# Side-chain swaps in a minibinder against a Paenibacillus YopX domain protein

The binder covered a surface of strands and loops on a YopX domain-containing protein from an unclassified Paenibacillus, where aromatic and aliphatic side chains lay among charged ones. The 64-residue minibinder paired its first strand with a target strand and made further contacts through both of its helices. All structures and effects on binding described here were computed, and none has been tested by experiment.

Target sequence: MRNIKFRGKRVDNGEWVHGYLIGEDVIVGEIVEWDSEYFCTEFWQKVDPATVGQFIDLPNYGVWEGDIYEFTRPWSNGALERGVVKCTEHAEWAVNAWMLTGIYEHGKPIGNIHDNPELLQGENKLG

Starting binder sequence: QSEAEALADFKARLSALIMSSPGRMSARIGPDVLEIEDARGRSVVLRGPAARRLFDEIRSIPMQ

This is the structural model for those sequences.
């Protein structure tokens, strides 16, 4: 799959844009017009490379790199866990110690590390 | 001027163009010349062998 979608925050206004990554900090839209010596794209947007995240296309679920995922731990009688969707050193998507493919149906994204970093610290020390 | 220096200079100029003209942009390729142009007709140019490589890289983005 060569055409992986990415998101990133625009440097000009801080809003998310989705599309195709060129280099480390430009996201472009689809090509709308072309021939052998020409092409035109929907848009070109400069993004903060620290916010760039890959789309993970799972059956009936869409998940982004950098999402904060909250899920029920397997074999835990309903215990909730949350963590950041990251790629492991073995090129696999995971949340904490859990492979995303093994837990995604039992949870949902509740935010992301760029907009909602406070969710990783939990609520203020109430529990 | 080295190829790496020309490419870096082009990327800096392209970044400034993107920042000043969000929206549709077009690219044209000629003999060792890549021109990227915004909707108002402002453009940046890359000359040299990297021109074709960069054009082909960007054009490989999906078209539906």
């Amino acid at each position: 799959m060569r055409n992986i979608k990415f998101r990133g925050k625009r440097v000009d206004n801080g809003e998310w844009v989705h599309g195709y990554l060129i280099g480390e900090d430009v996201i472009v839209g689809e090509i709308v017009e072309w021939d052998s010596e020409y092409f035109c794209t929907e848009f070109w947007q400069k993004v903060d490379p620290a916010t760039v995240g890959q789309f993970i296309d799972l059956p009936n679920y869409g998940v982004w790199e950098g999402d904060i995922y909250e899920f029920t731990r397997p074999w835990s009688n309903g215990a909730l866990e949350r963590g950041v969707v990251k790629c492991t050193e073995h090129a696999e998507w995971a949340v904490n110690a859990w492979m995303l493919t093994g837990i995604y149906e039992h949870g949902k994204p509740i935010g992301n590390i760029h907009d909602n970093p406070e969710l990783l610290q939990g609520e203020n020390k109430l529990g | 001027q080295s190829e790496a220096e020309a490419l870096a200079d082009f990327k800096a100029r392209l970044s400034a163009l993107i920042m000043s003209s969000p929206g549709r942009m077009s690219a044209r390729i000629g003999p060792d010349v890549l021109e990227i142009e915004d909707a108002r007709g402002r453009s940046v140019v890359l000359r040299g062998p990297a021109a074709r490589r960069l054009f082909d890289e960007i054009r490989s983005i999906p078209m539906q």

Each candidate carried one swap in the binder and was compared with the template, the best design up to that point.

## 1. Ile18Phe

Ile18Phe was a predicted loser for binding and was discarded. In the first helix, Ile18 had nestled against target Val26, Trp44, Gln45 and Lys46. With phenylalanine, the binder could not be placed reliably, suggesting that a rigid ring fitted poorly where the smaller, branched side chain had sat.

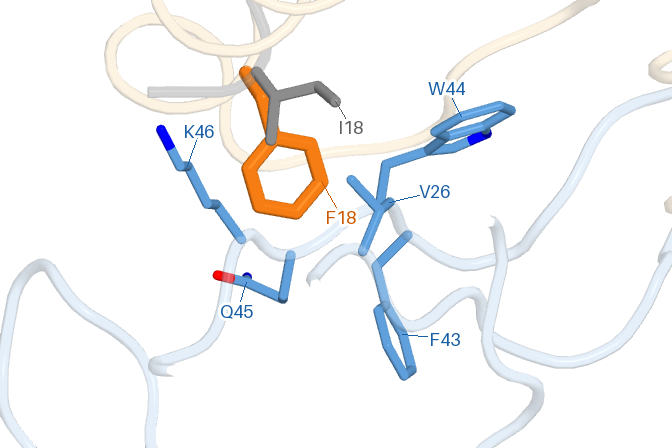
Ile18Phe, with the old side chain in gray, the new one in orange, and target Val26, Phe43, Trp44, Gln45 and Lys46 in blue. Each close-up shows one of several predicted models, with close polar atoms joined by dashes; the text counts only contacts that most of the models share.

## 2. Met19Trp

In silico, the affinity of the Met19Trp candidate fell far below the template's, so methionine stayed. This first-helix residue had touched target Val11, Asp12 and Lys46. Tryptophan left the binding arrangement uncertain, perhaps because its bulky indole could not follow the surface as flexible methionine did.

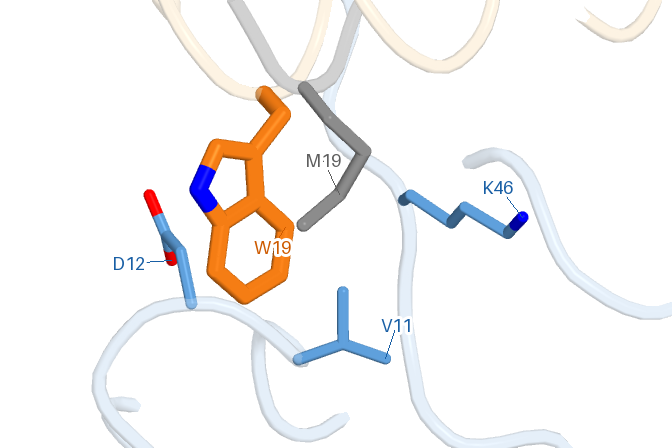
Met19Trp beside target Val11, Asp12 and Lys46.

## 3. Ala27Trp

Ala27Trp probably impaired binding severely, according to the prediction, and was rejected. Ala27, in the first strand, had rested against target Phe39 and shared a backbone hydrogen bond with it. No dependable complex emerged with tryptophan, which may have been too large to let the strands pair.

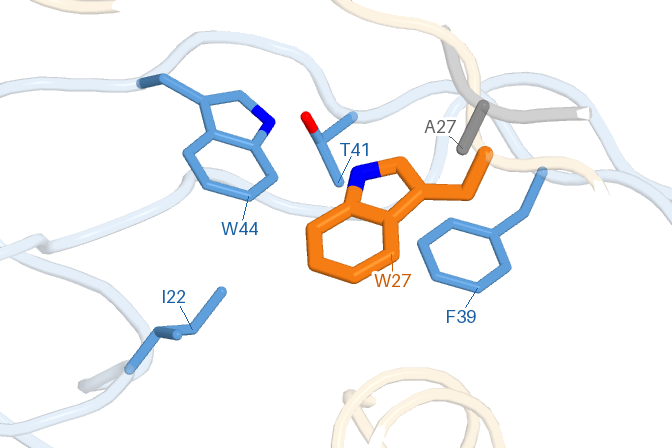
Ala27Trp with target Ile22, Phe39, Thr41 and Trp44.

## 4. Leu14Gln

Of the template and the Leu14Gln candidate, the better predicted binder was the template, which was kept. Leu14, in the first helix, had leaned on target Trp44, whereas glutamine only grazed it. A polar amide was presumably a poorer cover for that ring. Binder Ile61 and Pro62 also lost contact with target Val28 and Tyr20, respectively.

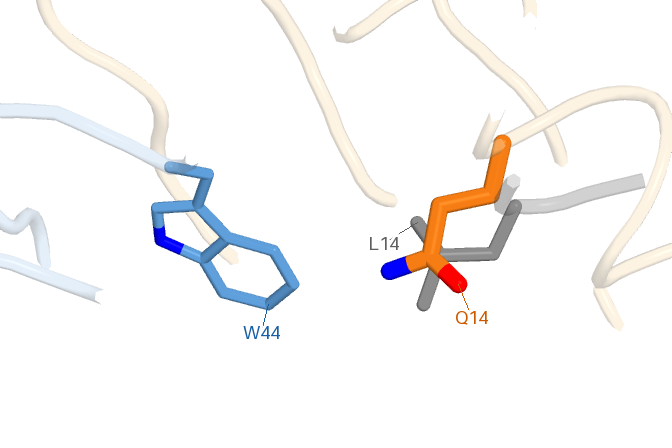
Leu14Gln next to target Trp44.

## 5. Ile29Met

With Ile29Met, modelled binding appeared enhanced, and this candidate became the template. At this first-strand position, both residues touched target Glu37 and hydrogen-bonded to its backbone. The differences lay elsewhere: binder Arg52 gained a salt bridge to Glu37, and binder Pro62 exchanged contact with target Asn3 for Val28 and Ile31. Removing a branch near the backbone may have let the binder settle differently.

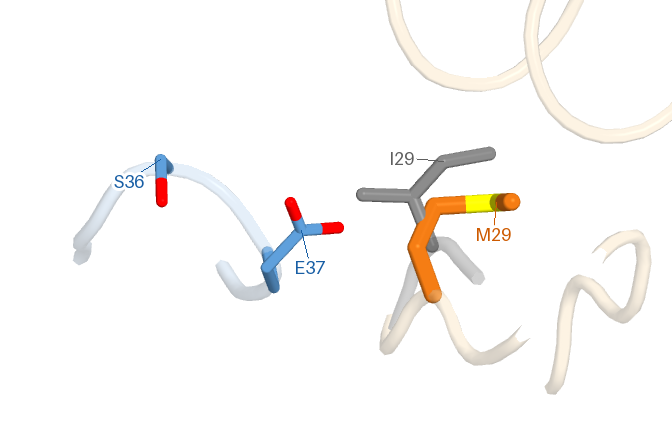
Ile29Met alongside target Ser36 and Glu37.

## 6. Met63Ile

The affinity prediction for Met63Ile was a decline from the template, and the swap was dropped. Met63, at the end of the second helix, had spanned target Ile31 and Trp34. Isoleucine retained only Trp34, suggesting that reach mattered here as well as hydrophobicity, although several other contacts also shifted.

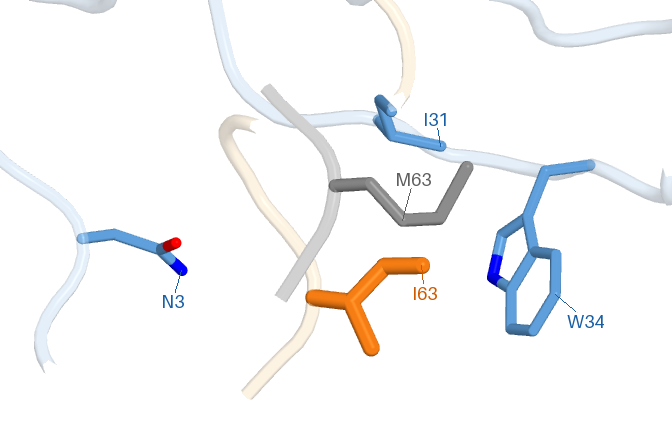
Met63Ile with target Asn3, Ile31 and Trp34.

## 7. Pro22Lys

Pro22Lys was a predicted winner for binding and joined Ile29Met in the template. Neither residue at this loop position made lasting contact with the target, so the contacts did not explain the gain. A less constrained loop, or added positive charge facing a fairly acidic site, were possible reasons.

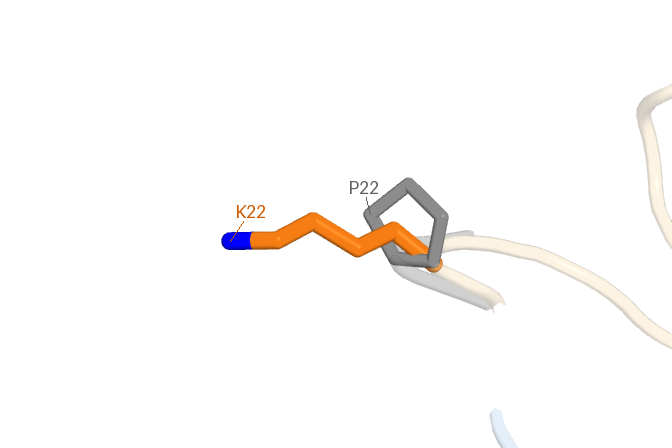
Pro22Lys, with no target residue near enough to be drawn.

## 8. Ser26Thr

The computed affinity of the Ser26Thr candidate declined relative to the template, so serine remained. Ser26, in the paired strand, had lain against target Tyr38 and Cys40, but threonine met only Tyr38. Although threonine generally suits strands, its extra methyl group may have hindered a close fit.

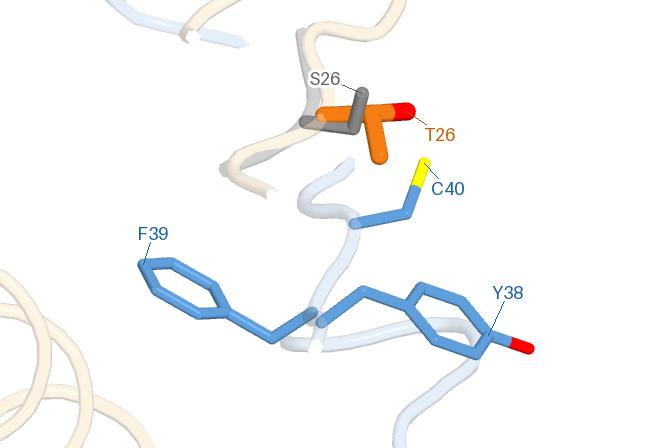
Ser26Thr beside target Tyr38, Phe39 and Cys40.

## 9. Arg52Gln

Arg52Gln was expected to impair binding greatly and was not carried forward. Arg52 had reached from the second helix to form the salt bridge with target Glu37, while the shorter, neutral glutamine found no stable partner on the target. Binder Arg59 also lost its hydrogen bond to the backbone of target Asp35, and binder Pro62 parted from target Val28. The lost charge and this wider loosening plausibly both contributed.

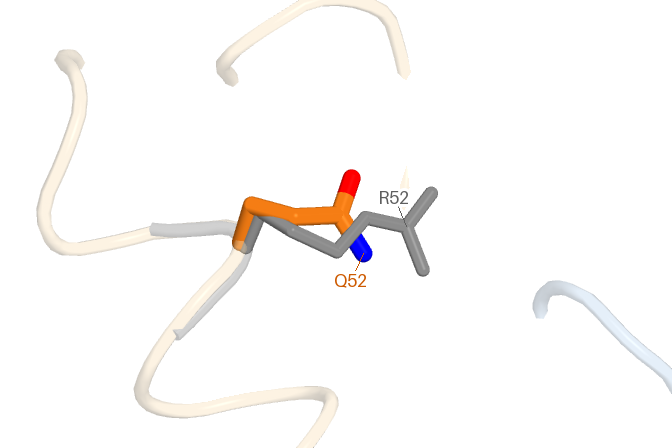
Arg52Gln, with the old binder laid onto the new pose and no target residue close enough to be drawn.

## 10. Pro62Tyr

Between the Pro62Tyr candidate and the template, the template was the better modelled binder and was retained. Pro62, late in the second helix, had contacted target Tyr20, Val28 and Ile31. Tyrosine kept these, reached target Thr41, and added hydrogen bonds to target Asn3 and Gly29. However, binder Arg59 lost its bond to target Asp35, and binder Met63 left target Ile31. Accommodating the large ring may have cost its neighbors more than it supplied.

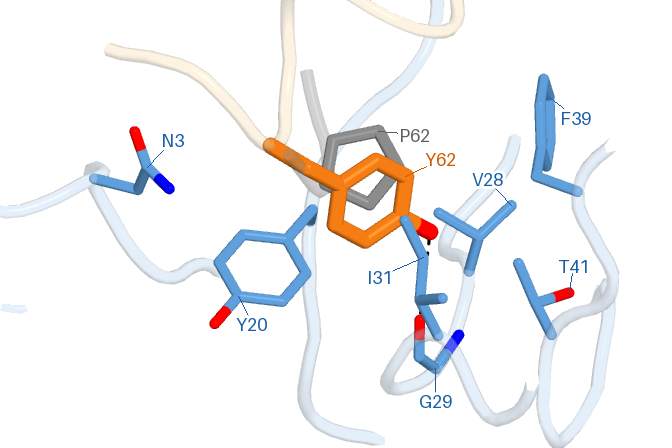
Pro62Tyr among target Asn3, Tyr20, Val28, Gly29, Ile31, Phe39 and Thr41.

## 11. Pro62Leu

In the presence of Pro62Leu, predicted binding appeared stronger, and the swap entered the template. Leucine preserved the contacts with target Tyr20, Val28 and Ile31 and added Phe39, while the backbone of binder Met25 gained a hydrogen bond to target Thr41. An aliphatic side chain seemed to fill this hydrophobic patch without the disruption seen with tyrosine.

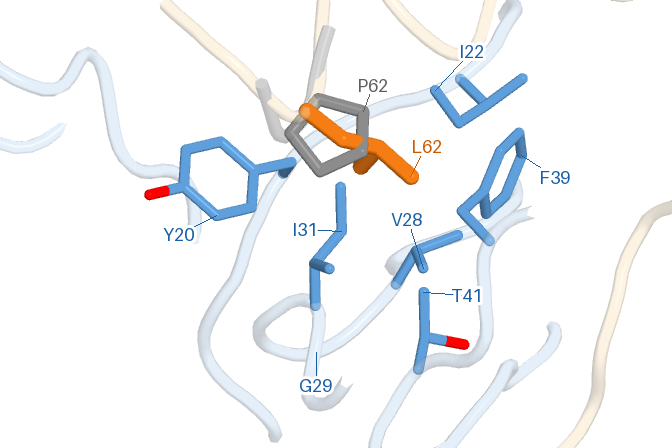
Pro62Leu among target Tyr20, Ile22, Val28, Ile31, Phe39 and Thr41.

## 12. Met29Leu

The affinity estimate for Met29Leu showed no real departure from the template, which stayed unchanged. Leucine matched methionine's contact and backbone hydrogen bond with target Glu37, so methionine's sulfur seemed dispensable. A new hydrogen bond from binder Arg59 to the backbone of target Ser36 brought no evident benefit.

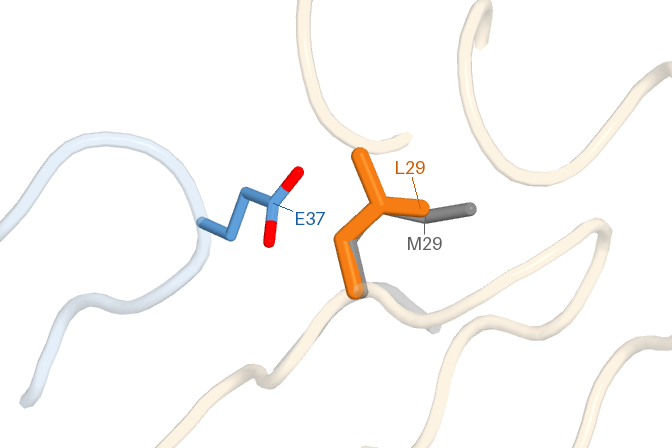
Met29Leu next to target Glu37.

## 13. Met29Gln

Met29Gln was about neutral for predicted binding and was not adopted. Glutamine also preserved both interactions with target Glu37. Like methionine and leucine, it lacks isoleucine's beta branch, which may have mattered more than polarity. The salt bridge from binder Arg52 disappeared as binder Arg59 gained a bond to target Ser36, suggesting that the bridge alone did not explain the cost of Arg52Gln.

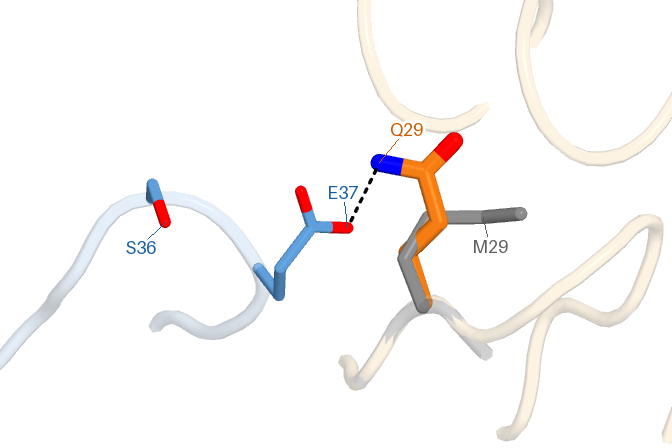
Met29Gln alongside target Ser36 and Glu37.

## 14. Arg24Glu

In silico, the Arg24Glu candidate's affinity was on par with the template's, and arginine was kept. This loop residue had touched target Val32, Cys40 and Glu42; glutamate held the last two and traded Val32 for Thr41. Tolerance of a reversed charge, even beside a target glutamate, implied that charge contributed little here.

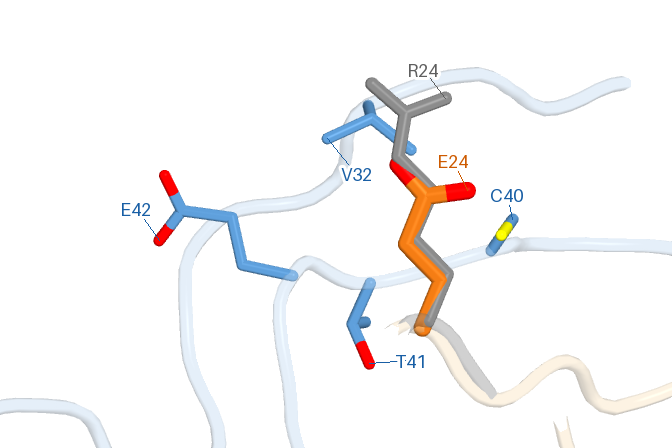
Arg24Glu with target Val32, Cys40, Thr41 and Glu42.

## 15. Ile18Asp

Ile18Asp was predicted to weaken binding sharply and was rejected. Aspartate sustained none of isoleucine's contacts with target Val26, Trp44, Gln45 and Lys46. Binder Met19 also lost target Val11, and binder Ile58 lost target Trp44. A short, charged side chain was probably costly to bury against this largely nonpolar patch.

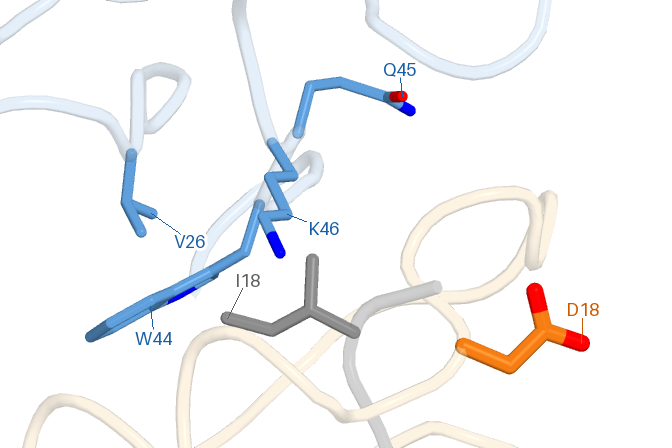
Ile18Asp facing target Val26, Trp44, Gln45 and Lys46.

## 16. Leu62Val

Of the template and the Leu62Val candidate, neither was clearly the better predicted binder, so leucine stayed. Valine reached the same target residues, Tyr20, Val28, Ile31 and Phe39, although binder Met25 lost its extra hydrogen bond to target Thr41. This pointed to aliphatic packing, more than that bond, as the source of leucine's advantage over proline.

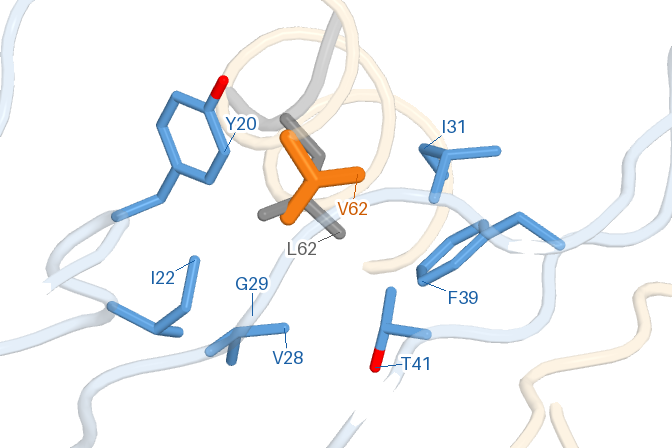
Leu62Val among target Tyr20, Ile22, Val28, Ile31, Phe39 and Thr41.

## The final design and the target's preferences

The best design combined Pro22Lys, Ile29Met and Pro62Leu. It was predicted to bind far better than the starting binder, through a confidently modelled interface.

Final binder sequence: QSEAEALADFKARLSALIMSSKGRMSARMGPDVLEIEDARGRSVVLRGPAARRLFDEIRSILMQ

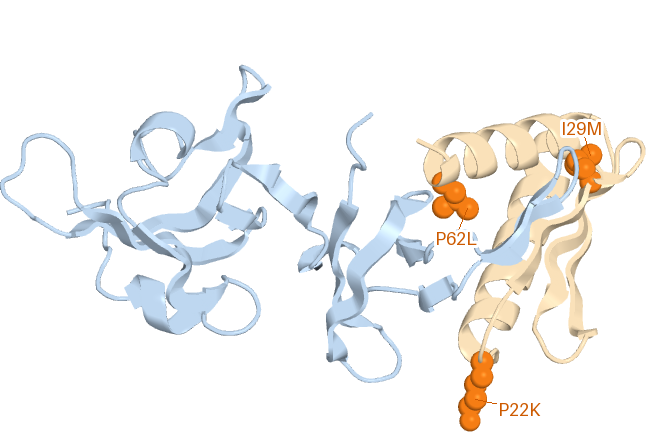
The final complex, with the target in pale blue, the binder in pale orange and the side chains that differ from the start as orange spheres.

The predictions favored a binder strand paired with the backbone of target Glu37, Phe39 and Thr41, supported by hydrophobic packing from both helices. Along that strand, they preferred small residues at binder positions 26 and 27, and methionine, leucine or glutamine at 29. In the binder's first helix, they favored Leu14 and Ile18 by target Trp44, with flexible Met19 alongside. In the second, they favored arginine at 52 near target Glu37, leucine or valine at 62, and methionine's reach at 63. In the binder's loop, lysine outperformed proline at 22, while position 24 accepted either charge.

The predictions disfavored aromatic bulk at binder positions 18, 19, 27 and 62, polar replacements at 14 and 18, beta-branched residues at 26, 29 and 63, and glutamine in place of Arg52.